# Shaping a nanobody against a Spirochaetia DUF6922 domain-containing protein

Target sequence: MCKTVVLRVIQYGTKDDWYAMLNLYGGKKQVADIMRHIKHIPARDASYAAIVLEIDKKELSCCTPRV

Starting nanobody (VHH): QVQLVESGGGLVQPGGSLRLSCVASGFTDLDNSIDEMGWFRQAPGKEREGLSRINLDLPPLTSYSDSVKGRFTISRDNAKNTVYLQMNSLKPEDTAVYYCARFRFDITTRRFYDYWGQGTQVTVSS

Predicted starting complex, target first:
């Protein structure tokens, strides 16, 4: 549930959606924790979201080799 | 021309307090961006360290590094285009040049922009 919301917002969200997500989950750190558990994030969206959330994109599944 | 100007630095004894200000000018609003301001510092021979950030839209969300959490407070006055850093319980280890920064995360273009002030010196010494 929360993973689906986070994924949709980082891919398609407006400014208002981003702020609503941050308030819903309690800040950048909490959203980043949710995002670390999303299995398949498109690379462009992951790179941008990592900058916004102040985390290393290497922590995200898009940037870890699957094989 | 965009500009960030820090003020409020100086010499203070350990345990003292200072309040830094950063006035932003020349920034235009974008319809679909996340805008933040923050405070950073750099001591001689060390890498620049992020201290605190605050978003510029509603509702305000703040963050702090562990090194300053509980002692420093970031705040903003959007009507004056100004952010503040209230620094309490200052220690000699807080001696550094303090920089204001502004970040723009353009959601439509997926571009990131950063802007920096020239810095203000803070010295904590007996």
């Amino acid at each position: 549930m929360c993973k689906t919301v986070v994924l949709r917002v980082i891919q398609y969200g407006t400014k208002d959606d981003w702020y609503a997500m941050l308030n819903l989950y309690g800040g950048k750190k909490q959203v980043a924790d949710i995002m670390r558990h999303i299995k398949h994030i498109p690379a462009r969206d992951a790179s941008y979201a990592a900058i916004v959330l102040e985390i290393d994109k290497k922590e995200l599944s898009c940037c870890t080799p699957r094989v | 021309q965009v500009q960030l100007v820090e003020s409020g630095g100086g010499l203070v004894q350990p345990g003292g307090s200072l309040r830094l200000s950063c006035v932003a000018s020349g920034f235009t609003d974008l319809d679909n961006s996340i805008d933040e301001m923050g405070w950073f510092r750099q001591a001689p021979g060390k890498e620049r360290e992020g201290l605190s950030r605050i978003n510029l839209d509603l509702p305000p969300l703040t963050s702090y590094s562990d090194s300053v959490k509980g002692r420093f407070t970031i705040s903003r006055d959007n009507a004056k285009n100004t952010v503040y850093l209230q620094m309490n319980s200052l220690k000699p280890e807080d001696t550094a040049v303090y920089y204001c920064a502004r970040f723009r995360f353009d959601i439509t273009t997926r571009r990131f922009y950063d802007y920096w002030g020239q810095g203000t010196q803070v010295t904590v010494s007996s």

The site on this DUF6922 domain-containing protein is mostly helical. It offers aromatic and aliphatic side chains (Trp18, Tyr19, Tyr48, Ile51, Val52) alongside charged ones (Lys15, Lys28, Arg44, Asp45, Glu54).

All structures and effects here are computed predictions, and binding has not been measured. Each candidate is made from and compared with the template, the best design so far. Mutations always belong to the binder, and numbering runs sequentially along each chain rather than by an antibody scheme.

## Position 57 in CDR2

Q: What does p.Asp57Trp do to the starting design?

A: It is predicted to weaken binding. A bulky aromatic replaces a small acid, but neither design can be placed reliably on the target, so contacts offer no explanation.

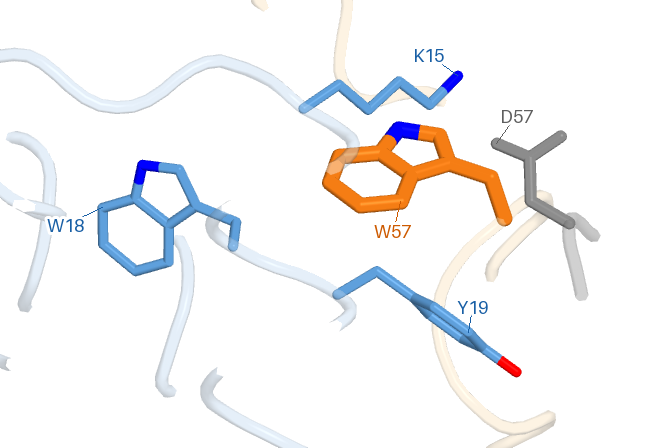
p.Asp57Trp, with the old side chain gray, the new one orange, and target Lys15, Trp18 and Tyr19 blue. Here and below, any dashes link polar atoms that lie close in one sampled model; the text follows the consensus of the predictions, so the two can differ.

Q: How does the aliphatic alternative, p.Asp57Leu, fare?

A: This is also a poorer predicted binder. Its position remains uncertain, and the template keeps Asp57.

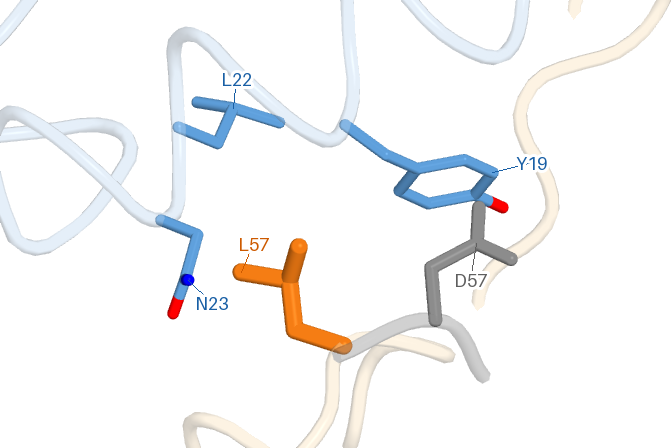
p.Asp57Leu near target Tyr19, Leu22 and Asn23, with the old binder overlaid on the new pose.

## CDR1 and CDR3

Q: What follows from p.Ser33Thr/p.Arg111Asn/p.Phe112Leu?

A: The modelled interface improves, and this becomes the template. A credible pose emerges: the Thr33 backbone hydrogen-bonds to target Lys15, Leu112 rests against target Ile51, and Asn111 grazes target Arg44 and Tyr48. Removing a positive charge near that arginine may help, but the mutations cannot be credited separately.

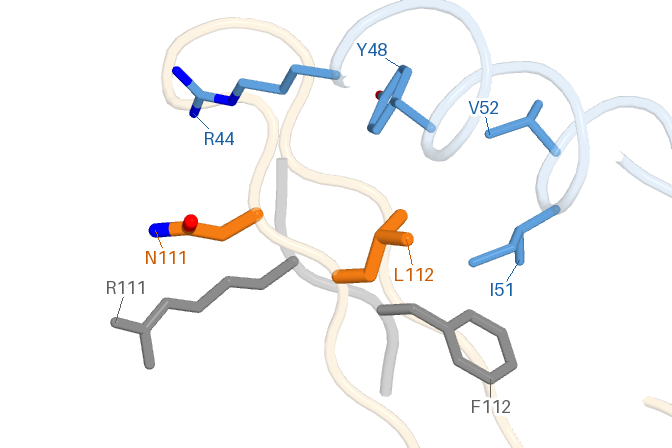
p.Arg111Asn/p.Phe112Leu beside target Arg44, Tyr48, Ile51 and Val52.

Q: What is the effect of p.Arg110Gly?

A: It is expected to reduce affinity sharply. Binder Arg110 hydrogen-bonds to the target backbone at Ile10 and Gln11 and lies against target Gln11 and Tyr48. Glycine has no side chain to span that distance, which may explain why the pose becomes uncertain.

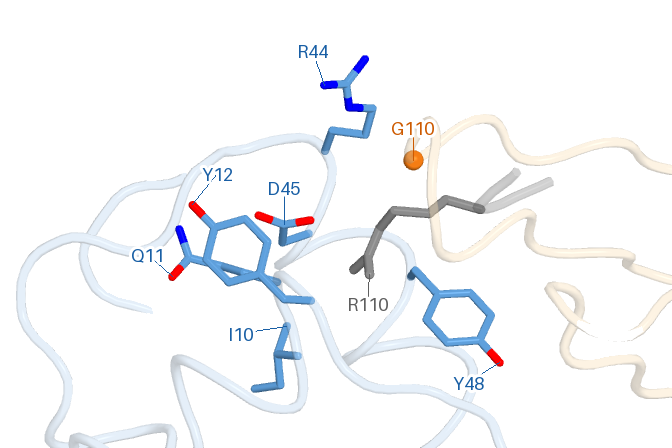
p.Arg110Gly with target Ile10, Gln11 and Tyr48.

Q: And p.Ile107Tyr?

A: Predicted binding weakens. Binder Ile107 nestles against target Thr14 and Trp18, whereas the tyrosine candidate has no dependable placement. The ring may be too large for this spot.

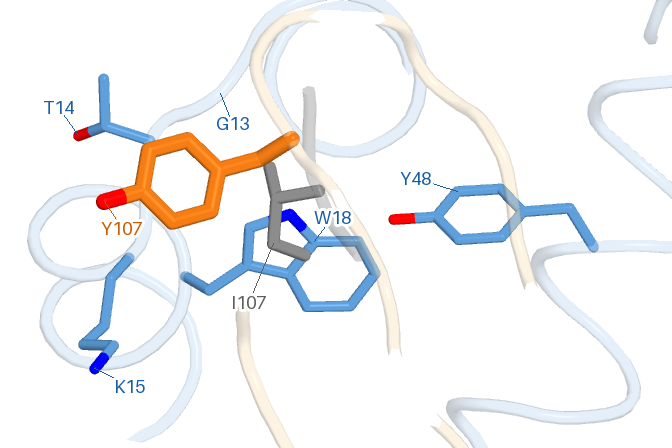
p.Ile107Tyr near target Thr14, Lys15 and Trp18.

Q: What happens with p.Arg110Pro?

A: The modelled interface deteriorates greatly, leaving no trustworthy pose. Proline restricts the backbone where glycine loosens it, so their shared outcome suggests that the loss of arginine's contacts matters.

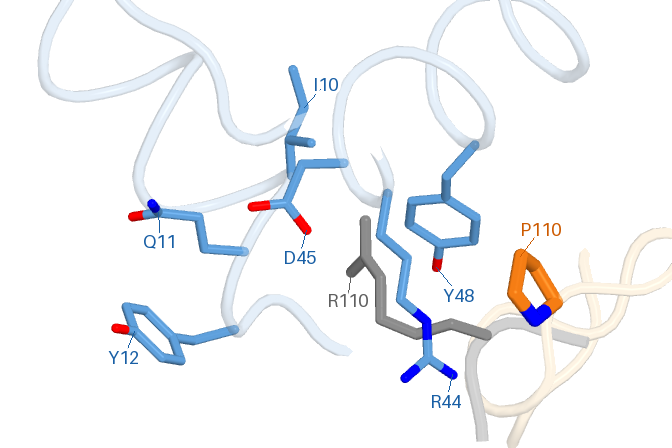
p.Arg110Pro with target Gln11, Arg44 and Tyr48.

## Position 60 in CDR2

Q: How does p.Pro60Ser compare?

A: It is a far better predicted binder and becomes the template. Neither residue makes lasting contact with the target, but binder Asn55 and Leu58 now settle against target Tyr19. The benefit seems indirect: releasing proline's constraint may let CDR2 fit more closely.

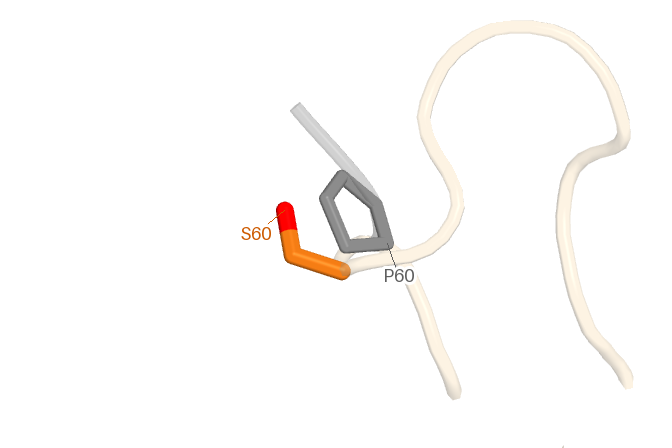
p.Pro60Ser, with no target residue near enough to draw.

## Along CDR3

Q: What does p.Phe105Met/p.Arg110Glu/p.Leu112Val change?

A: Expected affinity is about the same, so the template stays. Met105 keeps target Tyr48 and Val52 but trades Trp18 for Ile51, while Val112 touches target Tyr48 and Ile51. Glu110 gives up arginine's hydrogen bonds to the target backbone and forms a salt bridge with target Arg44, albeit near the like-charged Asp45. Gains and losses may cancel.

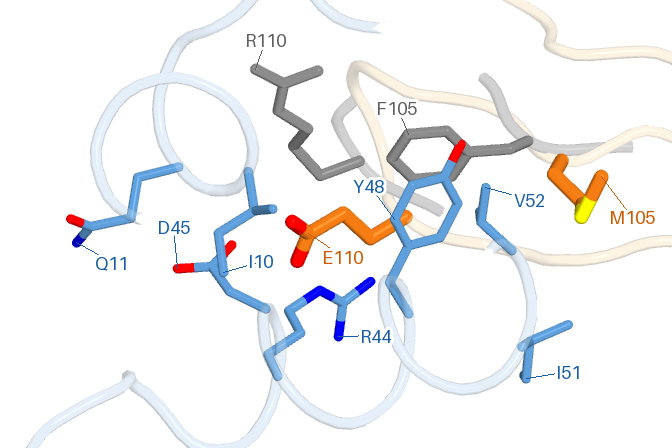
p.Phe105Met/p.Arg110Glu among target Arg44, Asp45, Tyr48 and Ile51.

Q: What comes of p.Ile107Ala?

A: It is expected to enhance affinity and is carried forward. Isoleucine touches target Thr14, Lys15 and Trp18, and alanine only Thr14. However, binder Asn32 now meets target Thr14 and hydrogen-bonds to the Lys15 backbone, while binder Arg110 shifts its packing from target Tyr12 to Gln11. A smaller side chain may let CDR1 approach.

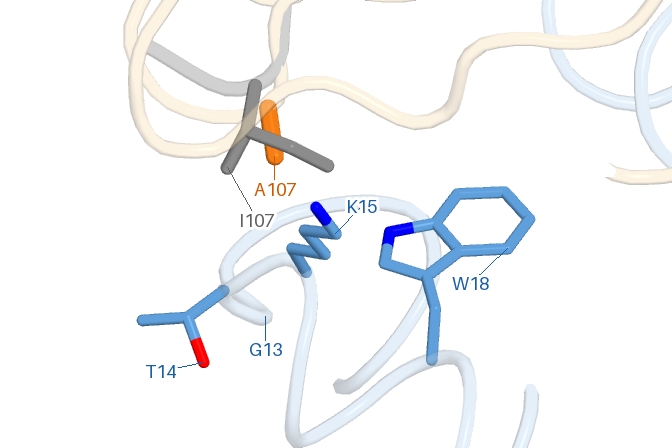
p.Ile107Ala beside target Thr14, Lys15 and Trp18.

Q: How does p.Phe103Tyr/p.Ala107Gln/p.Thr109Asp perform?

A: The modelled interface deteriorates. Gln107 adds hydrogen bonds to target Tyr48 and the Gly13 backbone, and Asp109 retains the backbone bond to target Arg44. Yet position 103 loses target Ile51, binder Phe105 loses target Trp18, and binder Arg110 loses its salt bridge to target Asp45. The new contacts apparently fail to compensate.

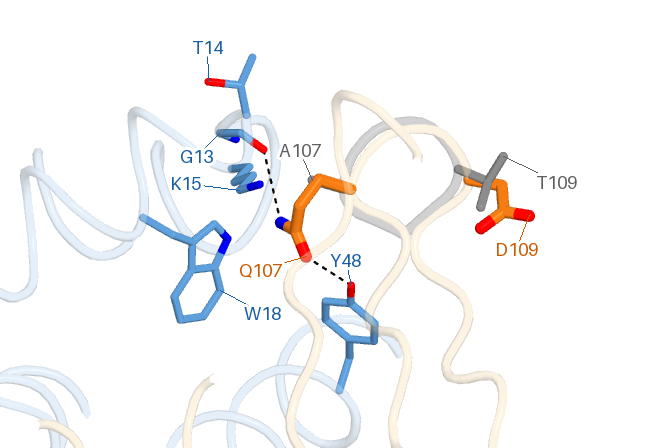
p.Ala107Gln/p.Thr109Asp with target Gly13, Trp18 and Tyr48.

## Across the binding loops

Q: What about p.Asn32Ser/p.Thr33Arg/p.Arg53Asn?

A: This is a much poorer predicted binder, with an unresolved pose. In the template, Asn32 engages target Thr14 and Lys15, and Arg53 forms a salt bridge with target Glu54. Disturbing these contacts, or placing Arg33 near the positive target Lys15, could be responsible.

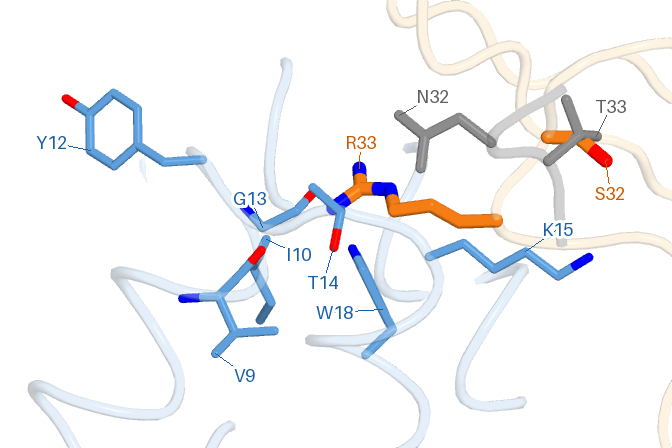
p.Asn32Ser/p.Thr33Arg overlaid on the template's pose, near target Thr14, Lys15 and Trp18.

Q: Where does p.Leu61Phe/p.Phe105Ile/p.Leu112Met lead?

A: It is predicted to weaken binding greatly. Phe61 gains packing with target Leu22, Asn23 and Gly27, where leucine made only glancing contact with the target. But Ile105 reaches only target Val52, losing Trp18 and Tyr48, and Met112 also loses target Tyr48. Thinner coverage of these aromatics is a plausible cost, as are hydrogen bonds lost from binder Arg53 and Asn55.

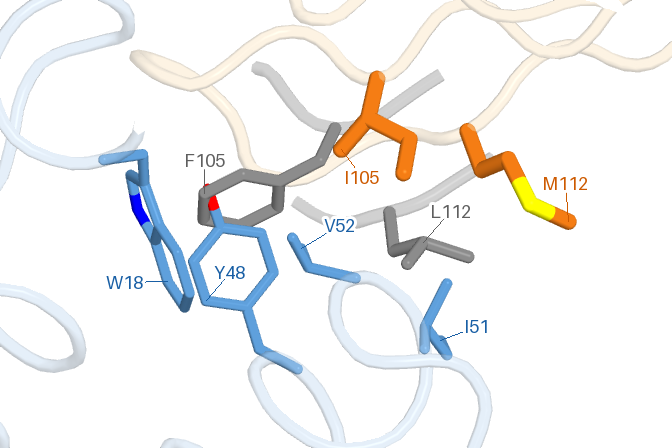
p.Phe105Ile/p.Leu112Met facing target Trp18, Tyr48, Ile51 and Val52.

Q: What results from p.Thr33Glu/p.Leu58Tyr/p.Arg110Gln?

A: Expected affinity falls steeply, and no convincing placement remains. In the template, Leu58 leans on target Tyr19 and Arg110 pairs with target Asp45. Neutral glutamine cannot form that salt bridge, though any of the mutations could contribute.

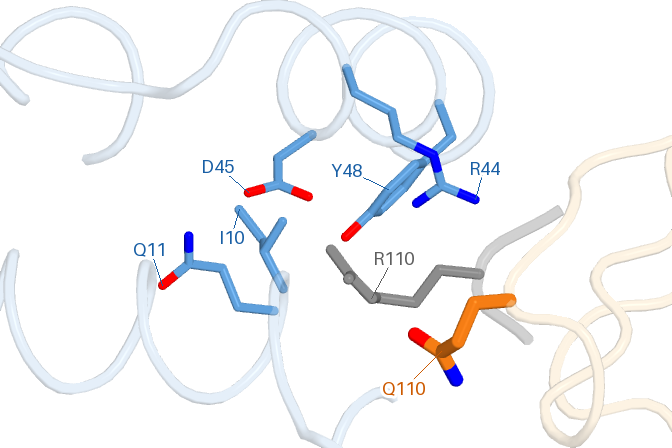
p.Arg110Gln overlaid on the template's pose, near target Gln11, Asp45 and Tyr48.

Q: What does p.Asp57Glu do?

A: Predicted binding is essentially unchanged, and Asp57 stays. Both acids form a salt bridge with target Lys15. Glutamate exchanges packing against that lysine for a hydrogen bond to target Tyr19, suggesting that charge matters more than length.

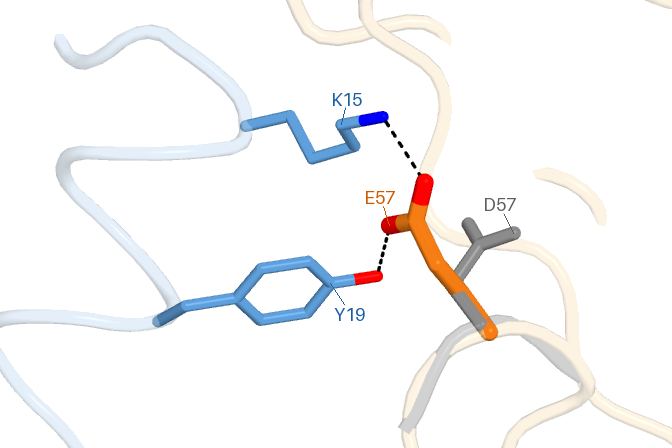
p.Asp57Glu beside target Lys15 and Tyr19.

Q: How does p.Thr33Val/p.Asn55Asp/p.Arg110Gly turn out?

A: The modelled interface deteriorates severely. The Val33 backbone bonds to target Lys15, and Asp55 preserves the contacts with target Tyr19, although binder Ile34 loses that ring. Gly110 keeps only its backbone bond to target Arg44. It is the likeliest cause, since glycine alone is costly in an earlier template.

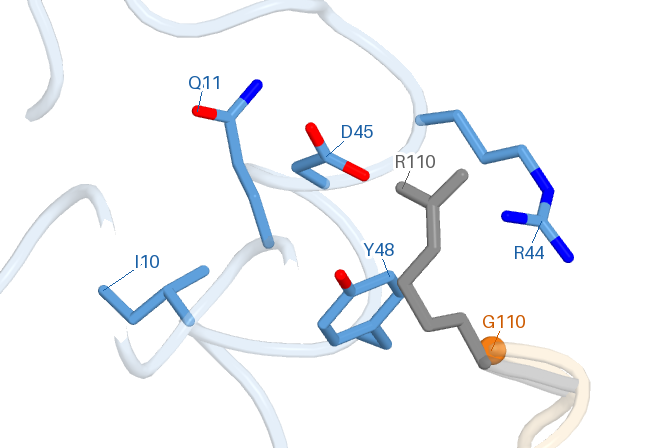
p.Arg110Gly among target Gln11, Arg44, Asp45 and Tyr48.

Q: And p.Arg53Ser/p.Asn55Pro/p.Asp57Ser?

A: A large drop in affinity is expected, and the pose is no longer reliable. The mutations remove the side chains that form salt bridges with target Glu54 and Lys15 and a hydrogen bond with target Tyr19, probably undoing CDR2's polar grip.

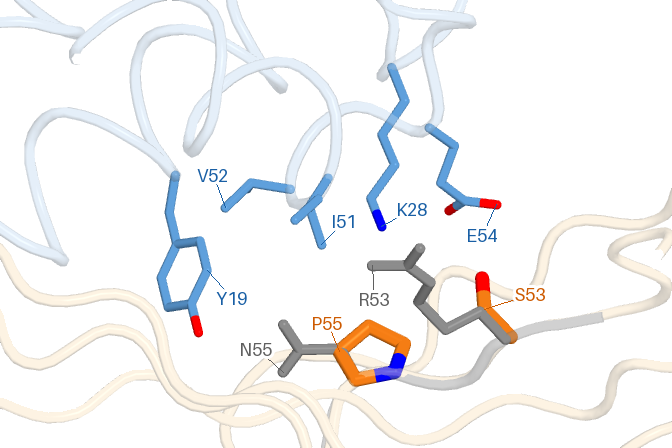
p.Arg53Ser/p.Asn55Pro overlaid on the template's pose, near target Tyr19, Ile51 and Glu54.

## Around target Tyr48 and Glu54

Q: What is the outcome of p.Phe105Trp?

A: The candidate is a poorer predicted binder. Tryptophan touches target Trp18, Tyr48 and Val52 just as phenylalanine does. Binder Thr109 loses its backbone bond to target Arg44, while binder Arg110 gains a bond to the target Ile10 backbone, so the larger ring may displace the loop.

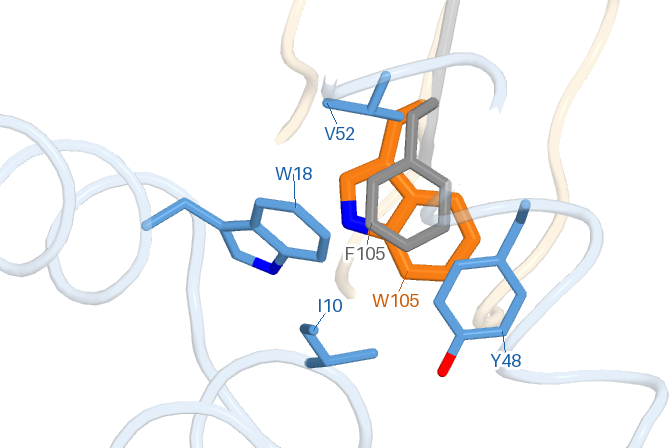
p.Phe105Trp against target Trp18, Tyr48 and Val52.

Q: How does p.Arg53Tyr/p.Thr109Ala/p.Arg110Lys fare?

A: It is predicted to weaken binding substantially. Lys110 keeps the salt bridge to target Asp45. Tyr53 still touches target Glu54 but loses the charge pairing and the bond to the target Ile51 backbone. Ala109 only brushes target Arg44, and binder Phe105 loses target Trp18. The cost may be spread across these changes.

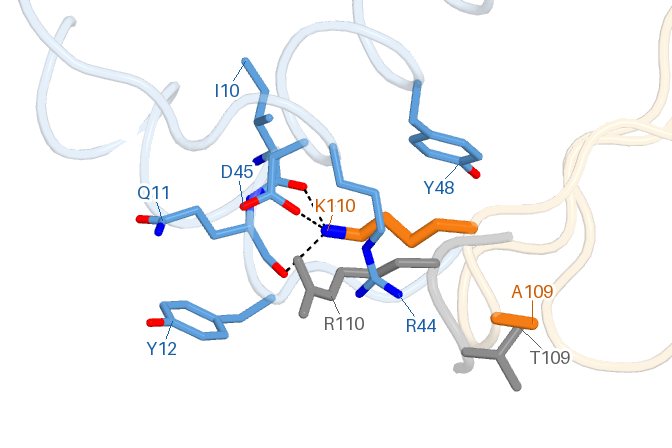
p.Thr109Ala/p.Arg110Lys near target Gln11, Arg44, Asp45 and Tyr48.

## The whole interface

The best design carries p.Ser33Thr/p.Pro60Ser/p.Ile107Ala/p.Arg111Asn/p.Phe112Leu. It is a far better predicted binder than the start, with a confidently modelled interface.

Final sequence: QVQLVESGGGLVQPGGSLRLSCVASGFTDLDNTIDEMGWFRQAPGKEREGLSRINLDLPSLTSYSDSVKGRFTISRDNAKNTVYLQMNSLKPEDTAVYYCARFRFDATTRNLYDYWGQGTQVTVSS

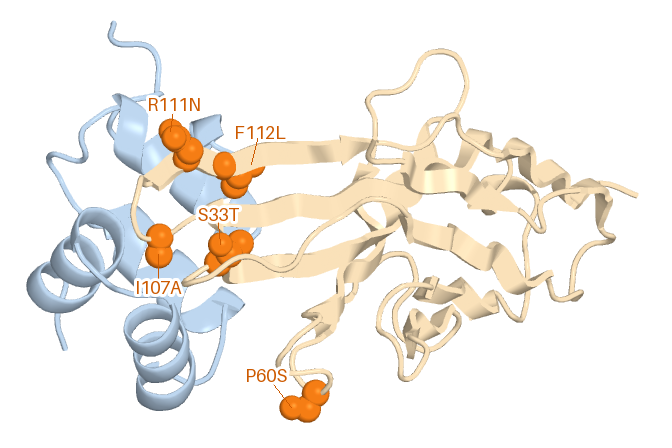
The final complex, with the target pale blue, the binder pale orange and side chains that differ from the start as orange spheres.

The predictions favor a hydrophobic centre of well-matched size: binder Phe105 against target Trp18, Tyr48 and Val52, with binder Phe103 and Leu112 covering target Ile51. Nearby, binder Ile34, Asn55 and Leu58 gather around target Tyr19.

Around that centre they favor complementary charges: an acid at binder position 57 for target Lys15, Arg53 for target Glu54, and Arg110 for target Asp45 and the Gln11 backbone. Position 110 appears to need a long polar side chain, with glutamate tolerated in one combination. Alanine at 107 and serine at 60 are preferred, probably because they let other binder residues fit.

The models argue against glycine or proline at 110, tyrosine at 107, tryptophan at 105, hydrophobic residues at 57, and combinations that strip away CDR2's salt bridges.